Biochemist: An arginine stands out in one loop of this site, on a peptidoglycan-binding domain-containing protein from Streptomyces. The binder is an antibody Fv.

The target sequence is: MSAVLACGVAVSPSAGAAVRPTCNTTKAVSVTSGHSVTVPAYGSSKNSTCKLVLNRSTENPAVKALQRSLKNCEGYSYLDVDGFYGPQTYLAVEALQKKYKLDPDGIYGPNTRDSMKHYSSTLGCARL

The starting VH and VL are: VH: EVQLLESGGDLIQPGGSLRLSCAASGVTISNYAMSWVRQAPGKGLEWVSIITGDGLTAYADSVKGRFTISRDNSKNTLYLQMHSLRAEDTAVYYCARDYSPKRKGVWGKGTTVTVSS VL: DIVMTQSPSFLSASVGDRVTITCRASQGILRNLAWYQQKPGKAPKLLIQAASTLQSGVPSRFSGSGSGTEFTLTISSLQPEDFATYYCQQLYEIPFTFGQGTKVEIK

Backbone model:
């Protein structure tokens, strides 16, 4: 029940309760002088409060950013950086969530974002 | 030219143990998620288990605690170790490589497990 | 677990007919749905992934549509070689459950 069909706020709420959008782009977030990490983000505002779920239909640069961080920073060395959130990405996120004592639903979101290390081409890996 | 070949299916009594093998050629299985799917006689398909390239696993509730998926990368072979077998485990067991928009799925031809007293 | 319900379970049709098989998920699965064809004594064959993406080598008379909880597989002009059982599978959450199957027979 940690899915998009969550409780009464998300349930057919006629009040227009916001569903967390699907990440569709990336954001560079400064973590120390001269270095940044790349995180999944949404829209032209690059809001990093977004989600990624199992979806094999669309190549997604936000998924590539997540996969790169999982592969290079969290030890999932066999993971493809292909932009498709498939079973390997799902199980990697679930395992990562267990490692960081989060709800292991296999869904990338803000709690996972804040707990995991993210890839930086200039620094290597850092948390937000 | 990717081929998956299951073996190790047998007739066994309830409570018994059996290990299925899935030998792969034309593909390095550690690069992919690999699954077991079964089909009881005259019935539909049932997903059983998955293992990722990084060794992460998941199981259907009906087999948790009794079945273990694994692989031996030096032999390019997927395994399903089955314990405490029950009549309802009687099925053809298929191994399959996961697919993607850029990669077609591959299934083996299956191996038959019959659990009967 | 997400329950996948196919309808009809059995259908009989003539060569040339348009055939529609539906698959309903017990909760939303976005477009994480695959369709398979299985002929007697053979392993299943993937026809469509991601609800509507036709696999290479699959005839263009096969198509898929839908999202959320309701999905369809359509065969626009049934051919004799389409006699088979068809399964949907959700790939949204573990366990990756299948529908119970639809057996298509040629009249």
């Amino acid at each position: 029940m940690s899915a998009v069909l969550a409780c009464g706020v998300a349930v057919s709420p006629s009040a227009g309760a916001a569903v967390r959008p699907t990440c569709n782009t990336t954001k560079a977030v400064s973590v120390t002088s001269g270095h940044s990490v790349t995180v999944p983000a949404y829209g032209s505002s690059k809001n990093s409060t977004c989600k990624l779920v199992l979806n094999r239909s669309t190549e997604n640069p936000a998924v590539k950013a997540l996969q790169r961080s999982l592969k290079n920073c969290e030890g999932y060395s066999y993971l493809d950086v292909d932009g498709f959130y498939g079973p390997q990405t799902y199980l990697a996120v679930e395992a990562l969530q267990k490692k960081y004592k989060l709800d292991p639903d296999g869904i990338y979101g803000p709690n996972t974002r804040d707990s995991m290390k993210h890839y930086s081409s200039t620094l290597g890996c850092a948390r937000l | 030219e990717v081929q998956l070949l299951e073996s190790g299916g047998d007739l066994i009594q309830p409570g018994g143990s059996l290990r299925l093998s899935c030998a792969a050629s034309g593909v390095t299985i550690s690069n992919y998620a690999m699954s077991w799917v079964r089909q009881a006689p005259g019935k539909g398909l049932e997903w059983v288990s998955i293992i990722t390239g990084d060794g992460l696993t998941a199981y259907a509730d009906s087999v948790k605690g009794r079945f273990t998926i694994s692989r031996d990368n030096s032999k390019n072979t997927l395994y399903l170790q089955m314990h405490s077998l029950r009549a309802e485990d009687t099925a053809v067991y298929y191994c399959a490589r996961d697919y993607s928009p850029k990669r077609k799925g591959v299934w083996g031809k299956g191996t038959t497990v019959t659990v009967s007293s | 677990d997400i329950v996948m319900t196919q309808s009809p379970s059995f259908l009989s049709a003539s060569v040339g007919d348009r055939v529609t098989i539906t698959c309903r998920a017990s909760q939303g699965i976005l477009r994480n749905l695959a369709w398979y064809q299985q002929k007697p004594g053979k392993a299943p064959k993937l026809l469509i992934q991601a609800a509507s993406t036709l696999q290479s080598g699959v005839p263009s008379r096969f198509s898929g549509s839908g999202s959320g909880t309701e999905f369809t597989l359509t065969i626009s002009s049934l051919q004799p070689e389409d006699f088979a059982t068809y399964y949907c599978q959700q790939l949204y959450e573990i366990p990756f459950t299948f529908g119970q199957g639809t057996k298509v027979e040629i009249k």

How does the antibody meet that arginine and its surroundings?

Structural biologist: Every structure and binding outcome here is computed rather than measured. Numbering is sequential along each chain; antibody residues carry VH or VL, and the rest are the target's.

The arginine, Arg56, forms a salt bridge with VH Asp98 and lies against VH Tyr99 and VL Leu91. VH Ala33, VH Thr52 and VH Gly53 gather around Gln88, while VH Asp54 and VH Leu56 reach Tyr76. VL Ile94 rests on the helix bearing Tyr90 and Leu91.

Biochemist: What does VL Phe96Asp do in CDR-L3?

Structural biologist: Computed binding goes up, and this mutant becomes the incumbent. The phenylalanine lies against Leu54 and Pro87, whereas the aspartate only grazes Arg56. Elsewhere, VH Lys102 gains a salt bridge to Glu59 and contact with Phe84, and VL Asn32 trades a hydrogen bond to the Leu54 backbone for one to Asn55. A negative charge near the arginine plausibly helps, though those rearrangements may contribute.

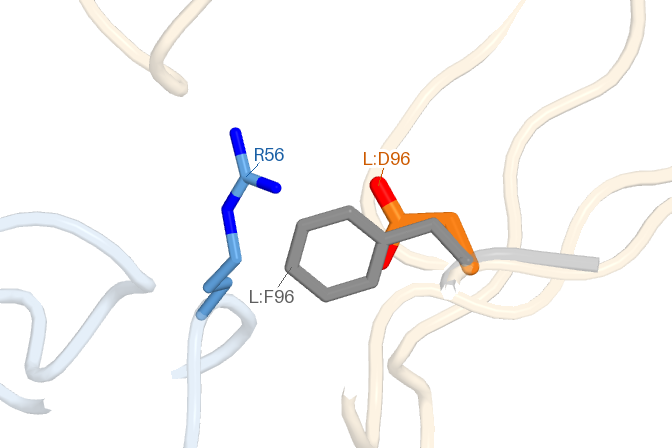
VL Phe96Asp beside Arg56, with the old binder laid onto the new pose, the old side chain gray, the new one orange and the target blue. Here and below, any dashes link polar atoms that lie close in one sampled model; only those that persist from model to model count as bonds in the text.

Biochemist: With that aspartate carried forward, what about VL Ile94Tyr?

Structural biologist: It comes out far behind in the prediction. Both side chains contact Pro87 and Tyr90, but VL Asn32 loses its hydrogen bond to Asn55. The local contacts don't explain so large a drop.

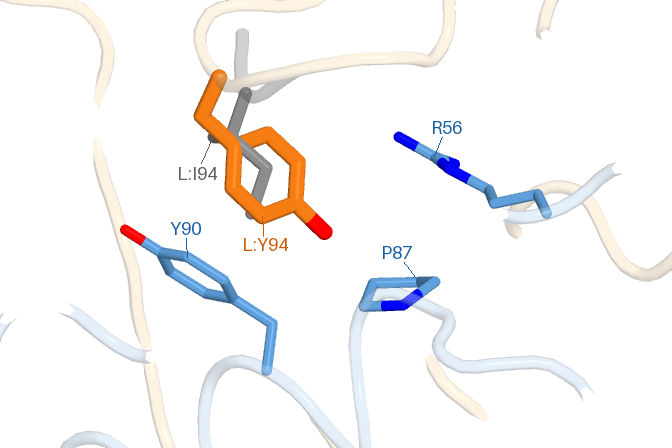
VL Ile94Tyr with target Arg56, Pro87 and Tyr90.

Biochemist: And VL Ile94Phe?

Structural biologist: It scores level with the incumbent, so isoleucine stays. The ring keeps Pro87 and Tyr90 and adds Leu91. An aromatic group apparently fits, which suggests that tyrosine's difficulty lies in its hydroxyl.

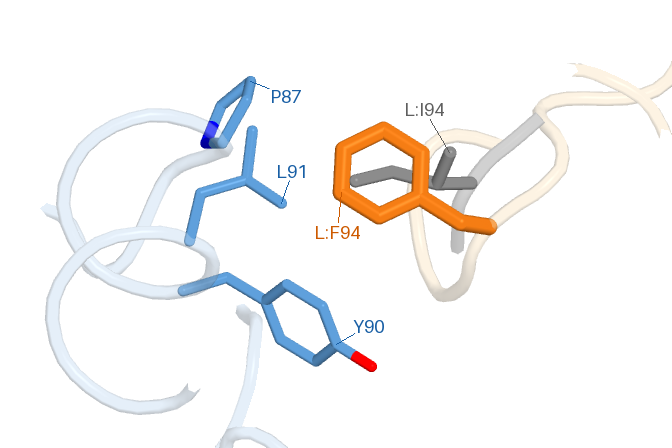
VL Ile94Phe with target Pro87, Tyr90 and Leu91.

Biochemist: How does VH Asp54Gly fare in CDR-H2?

Structural biologist: Computed binding goes down. The aspartate nestles against Tyr76 and Tyr78 and hydrogen-bonds to the backbone of Ser77 and Tyr78; glycine hardly reaches Tyr78. VH Thr52 picks up that ring, but VH Leu56 loses Tyr76 and Ala92. The aspartate probably fastens CDR-H2 to this target loop.

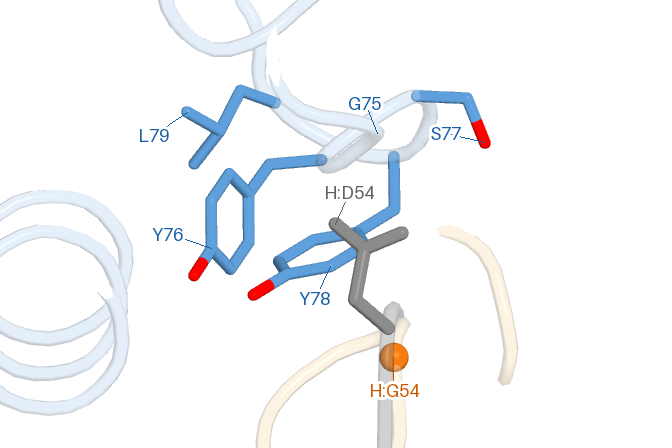
VH Asp54Gly beside the target stretch from Gly75 to Leu79.

Biochemist: What happens with VH Ala58Tyr?

Structural biologist: It scores far below the incumbent. Alanine only brushes Leu91, while tyrosine presses against it. The contacts leave the loss unexplained, but they show that touching more of the target need not improve a design.

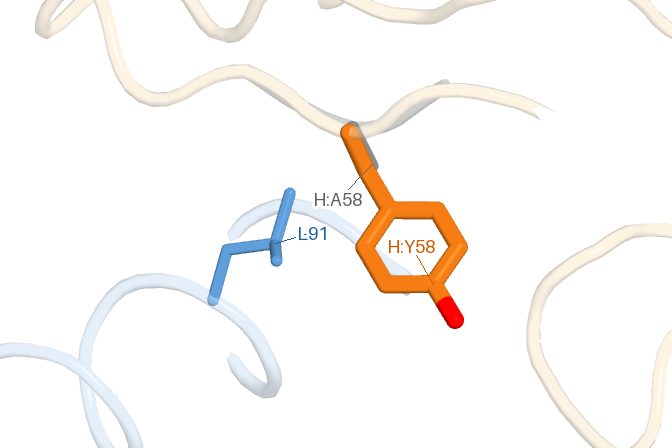
VH Ala58Tyr next to target Leu91.

Biochemist: What about VH Thr52Ile?

Structural biologist: This mutant is much less likely to bind, by the model. Threonine sits against Gln88 and Leu91, and with isoleucine the antibody cannot be placed reliably. Both residues branch at the beta carbon, so the added bulk or the missing hydroxyl may be responsible.

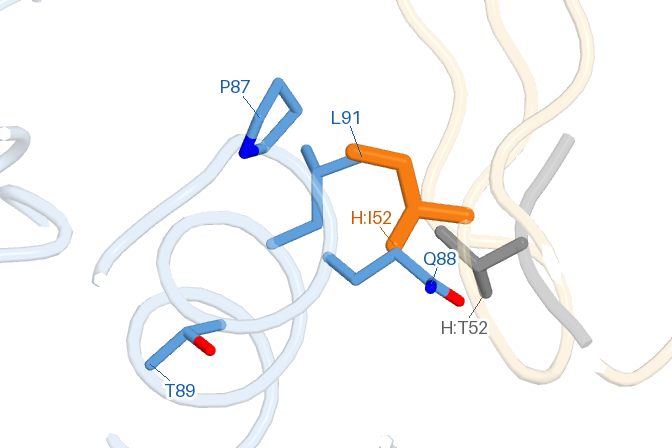
VH Thr52Ile laid onto the earlier design's pose, with target Pro87, Gln88, Thr89 and Leu91.

Biochemist: And next door, VH Gly53Phe?

Structural biologist: Computed binding goes down sharply. The glycine backbone hydrogen-bonds to Gln88, and the mutant yields no trustworthy arrangement of the complex. My inference is that a large ring cannot fit where the backbone approaches the target so closely.

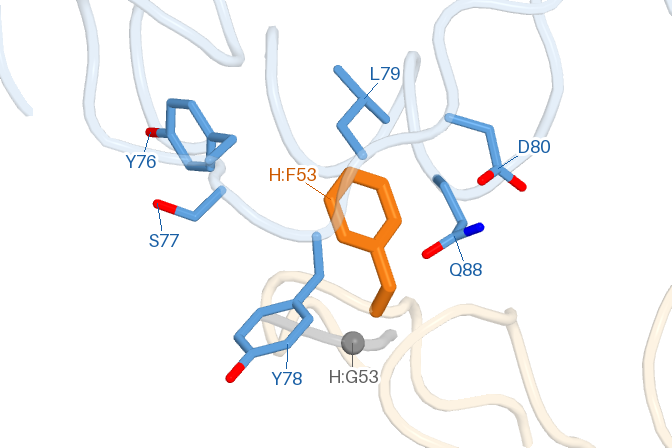
VH Gly53Phe laid onto the earlier design's pose, with target Tyr76 through Asp80 and Gln88.

Biochemist: In CDR-H1, what does VH Ala33Leu do?

Structural biologist: It comes out behind in the prediction. Leucine keeps alanine's contact with Gln88 and adds Pro87, while VH Asn31 gains Tyr78 and VH Ile50 gains Leu91. However, VH Lys102 loses both Phe84 and its salt bridge to Glu59. The larger side chain may gain local packing at CDR-H3's expense.

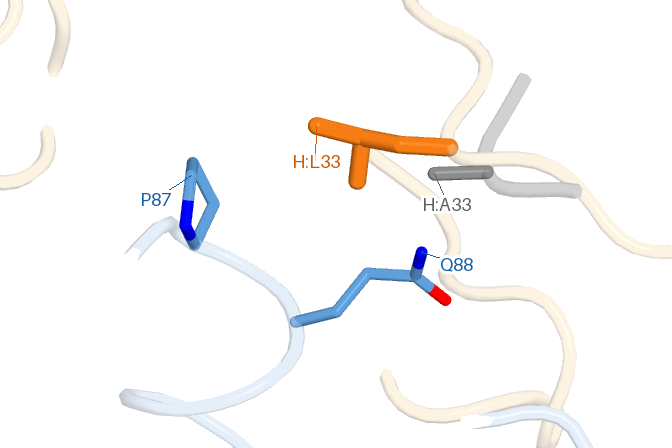
VH Ala33Leu with target Pro87 and Gln88.

Biochemist: How about VH Arg103Lys in CDR-H3?

Structural biologist: Computed binding is essentially unchanged, and arginine stays. Either residue forms a salt bridge with Asp80, which seems content with either form of positive charge.

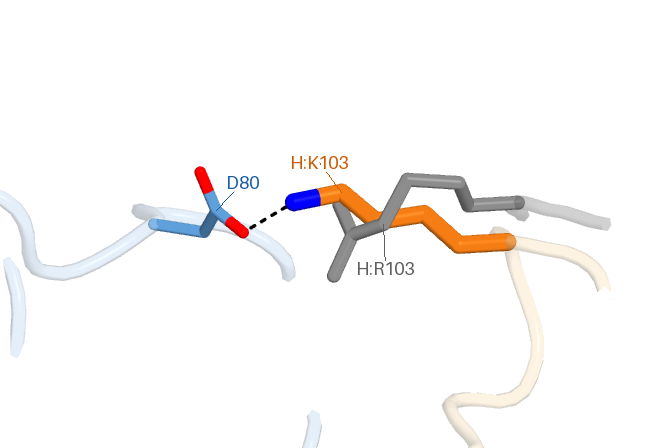
VH Arg103Lys beside target Asp80.

Biochemist: What does the mutation VH Gly53Ile give?

Structural biologist: It scores far below the incumbent. Glycine's backbone bond to Gln88 has no dependable counterpart, because the mutant's placement is uncertain. As with phenylalanine, crowding is a reasonable guess.

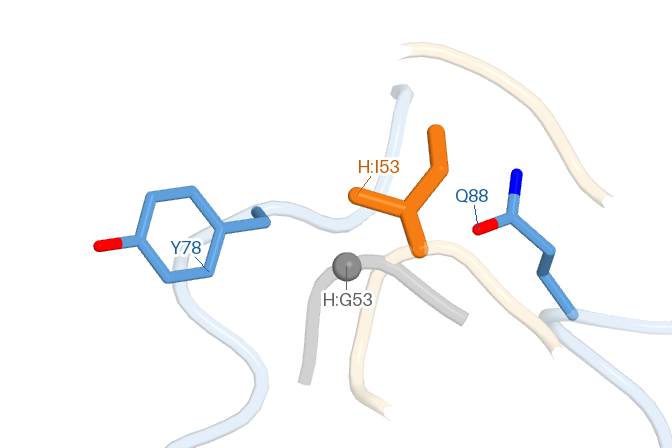
VH Gly53Ile with target Tyr78 and Gln88.

Biochemist: And VL Arg31Ser, in CDR-L1?

Structural biologist: The prediction is about even, so the mutation isn't kept. Arginine only skims Ser57 and Thr58, and serine skims Ser57. There appears to be little to lose.

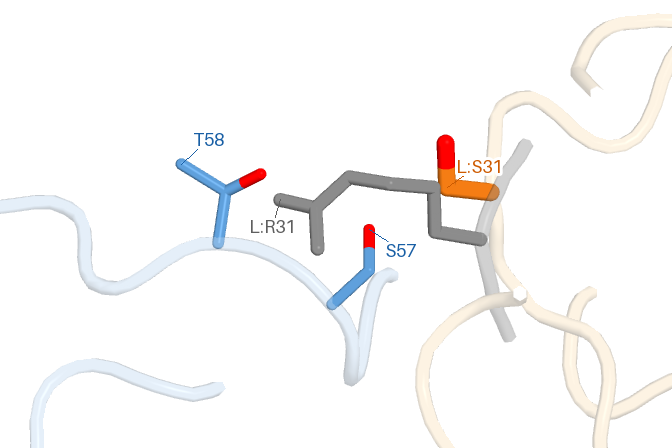
VL Arg31Ser near target Ser57 and Thr58.

Biochemist: What about VL Arg31His?

Structural biologist: It also scores alongside the incumbent, which stands. Histidine retains just the faint contact with Ser57. Three quite different side chains behave alike, suggesting a peripheral position.

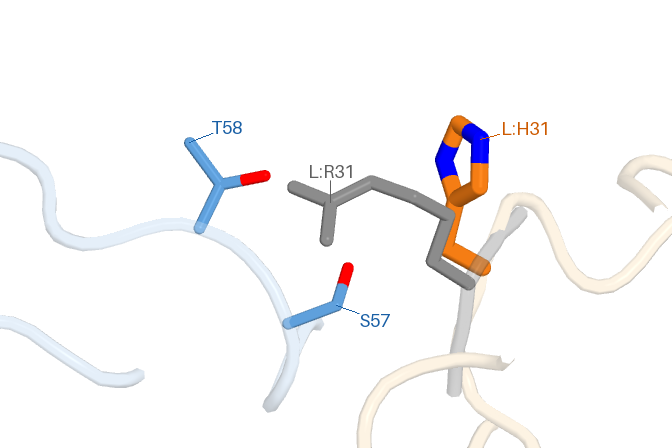
VL Arg31His near target Ser57 and Thr58.

Biochemist: How does VL Ile94Ala fare?

Structural biologist: By the model, it is far less likely to bind. Isoleucine's contacts with Pro87 and Tyr90 disappear, and alanine finds no lasting partner. The antibody shifts, and VL Asn32 loses its hydrogen bonds to Asn55 and the Ser57 backbone. Taken with phenylalanine and tyrosine, this points to a need for a sizeable, wholly nonpolar side chain.

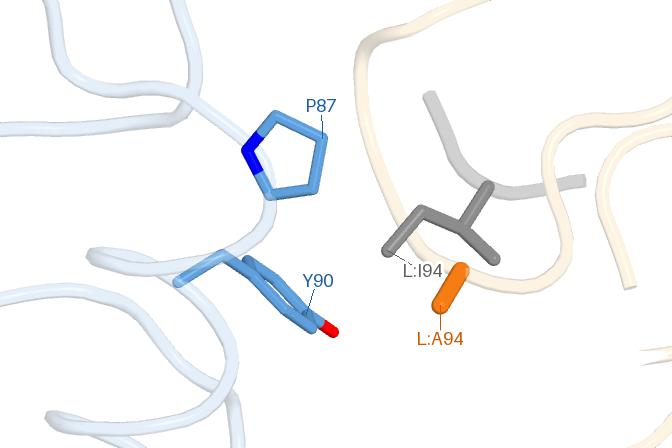
VL Ile94Ala with target Pro87 and Tyr90.

Biochemist: What follows from VL Leu30Gly?

Structural biologist: Computed binding holds roughly steady, and leucine is retained. Its slight contact with Asn55 goes, the antibody moves, and both the VH Asp98 salt bridge to Arg56 and the VL Asn32 hydrogen bond to Asn55 are lost. The contacts don't reveal why this costs so little.

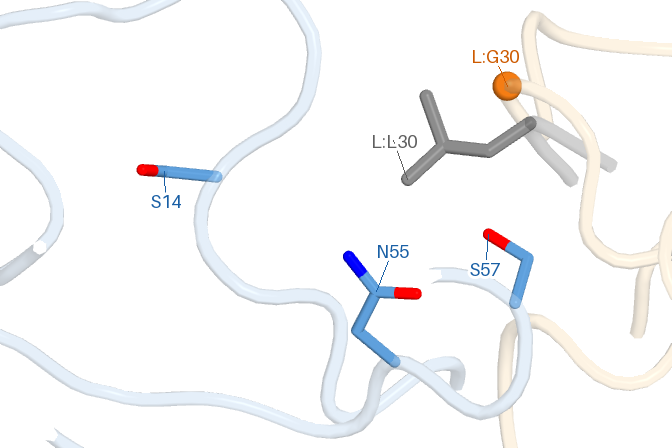
VL Leu30Gly with target Ser14, Asn55 and Ser57.

Biochemist: And VH Gly53Ala?

Structural biologist: It roughly ties in the prediction, so glycine remains. Alanine preserves the backbone hydrogen bond to Gln88 and adds contact with Tyr78. There seems to be room for a methyl group, though not for isoleucine or phenylalanine.

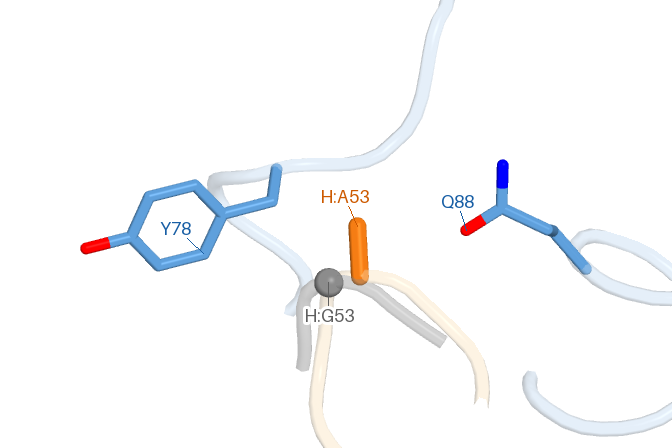
VH Gly53Ala with target Tyr78 and Gln88.

Biochemist: What does VH Ser30Val do in CDR-H1?

Structural biologist: It scores above the incumbent and replaces it. Serine scarcely reaches Tyr78, whereas valine settles against it, with no other contacts gained or lost. Its branched, nonpolar side chain probably suits the aromatic ring better than a small hydroxyl-bearing one does.

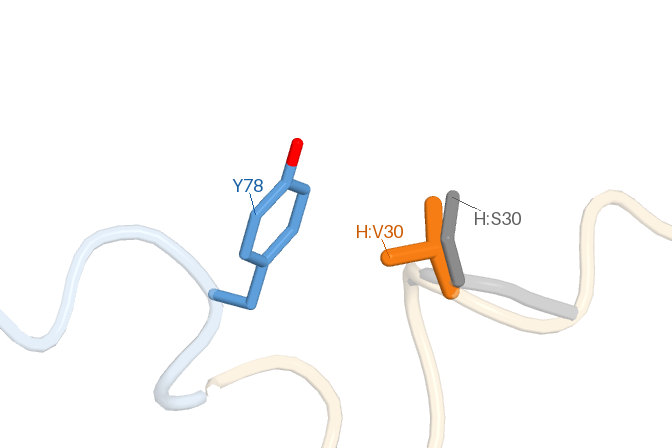
VH Ser30Val beside target Tyr78.

Biochemist: With that valine in place, what about VL Glu93Tyr?

Structural biologist: Computed binding stays about the same, and glutamate is kept. Both residues merely brush Leu54. VL Tyr92 and VL Ile94 gain contact with Leu54, but VL Ile94 gives up Leu91, so the changes may offset one another.

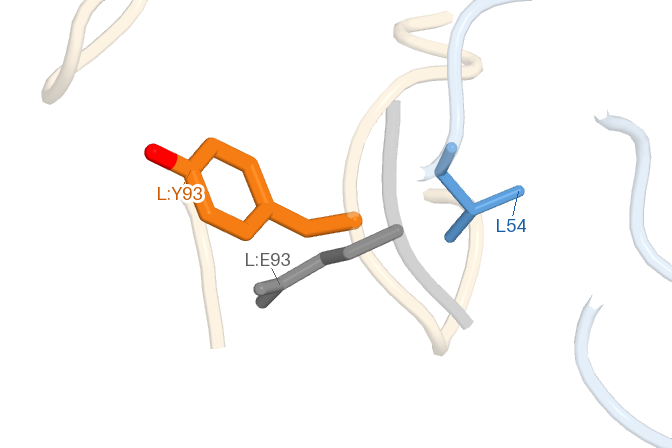
VL Glu93Tyr near target Leu54.

Biochemist: Which design is best overall?

Structural biologist: The one carrying VL Phe96Asp and VH Ser30Val. It comes out ahead of the start in the prediction, with a confidently modelled interface in which VL Asp96 forms a salt bridge with Arg56.

Its sequence is: VH: EVQLLESGGDLIQPGGSLRLSCAASGVTIVNYAMSWVRQAPGKGLEWVSIITGDGLTAYADSVKGRFTISRDNSKNTLYLQMHSLRAEDTAVYYCARDYSPKRKGVWGKGTTVTVSS VL: DIVMTQSPSFLSASVGDRVTITCRASQGILRNLAWYQQKPGKAPKLLIQAASTLQSGVPSRFSGSGSGTEFTLTISSLQPEDFATYYCQQLYEIPDTFGQGTKVEIK

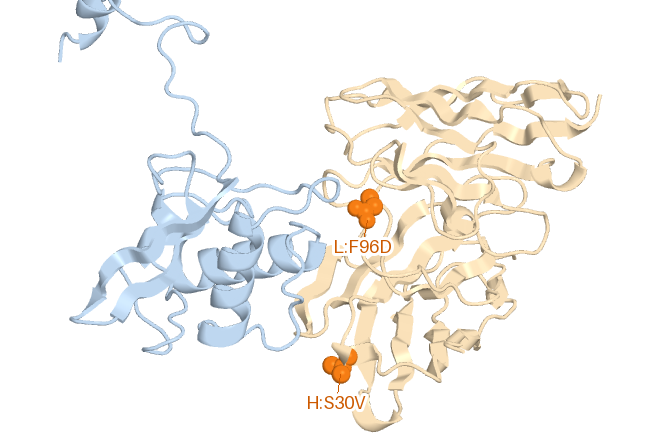
The whole final complex, with the target pale blue, the binder pale orange, and the side chains of VH Val30 and VL Asp96 as orange spheres.

Biochemist: So what does this target want from a binder?

Structural biologist: The predictions favor complementary charges at its loops: aspartate at VL 96 for Arg56, arginine or lysine at VH 103 for Asp80, and VH Lys102 for Glu59, although that lysine also lies near the like-charged Lys64. VL Asn32 supplies hydrogen bonds along Asn55 to Ser57. Around Tyr78, they favor valine at VH 30 against the side chain and aspartate at VH 54 to hold the backbone.

On the helix, they favor nonpolar cover from VH Leu56 and from isoleucine or phenylalanine at VL 94. Near Gln88, they prefer compact residues: alanine at VH 33, threonine at VH 52, and glycine or alanine at VH 53. They argue against bulkier replacements at those three positions, tyrosine at VH 58 or VL 94, and trimming away the side chain at VH 54 or VL 94.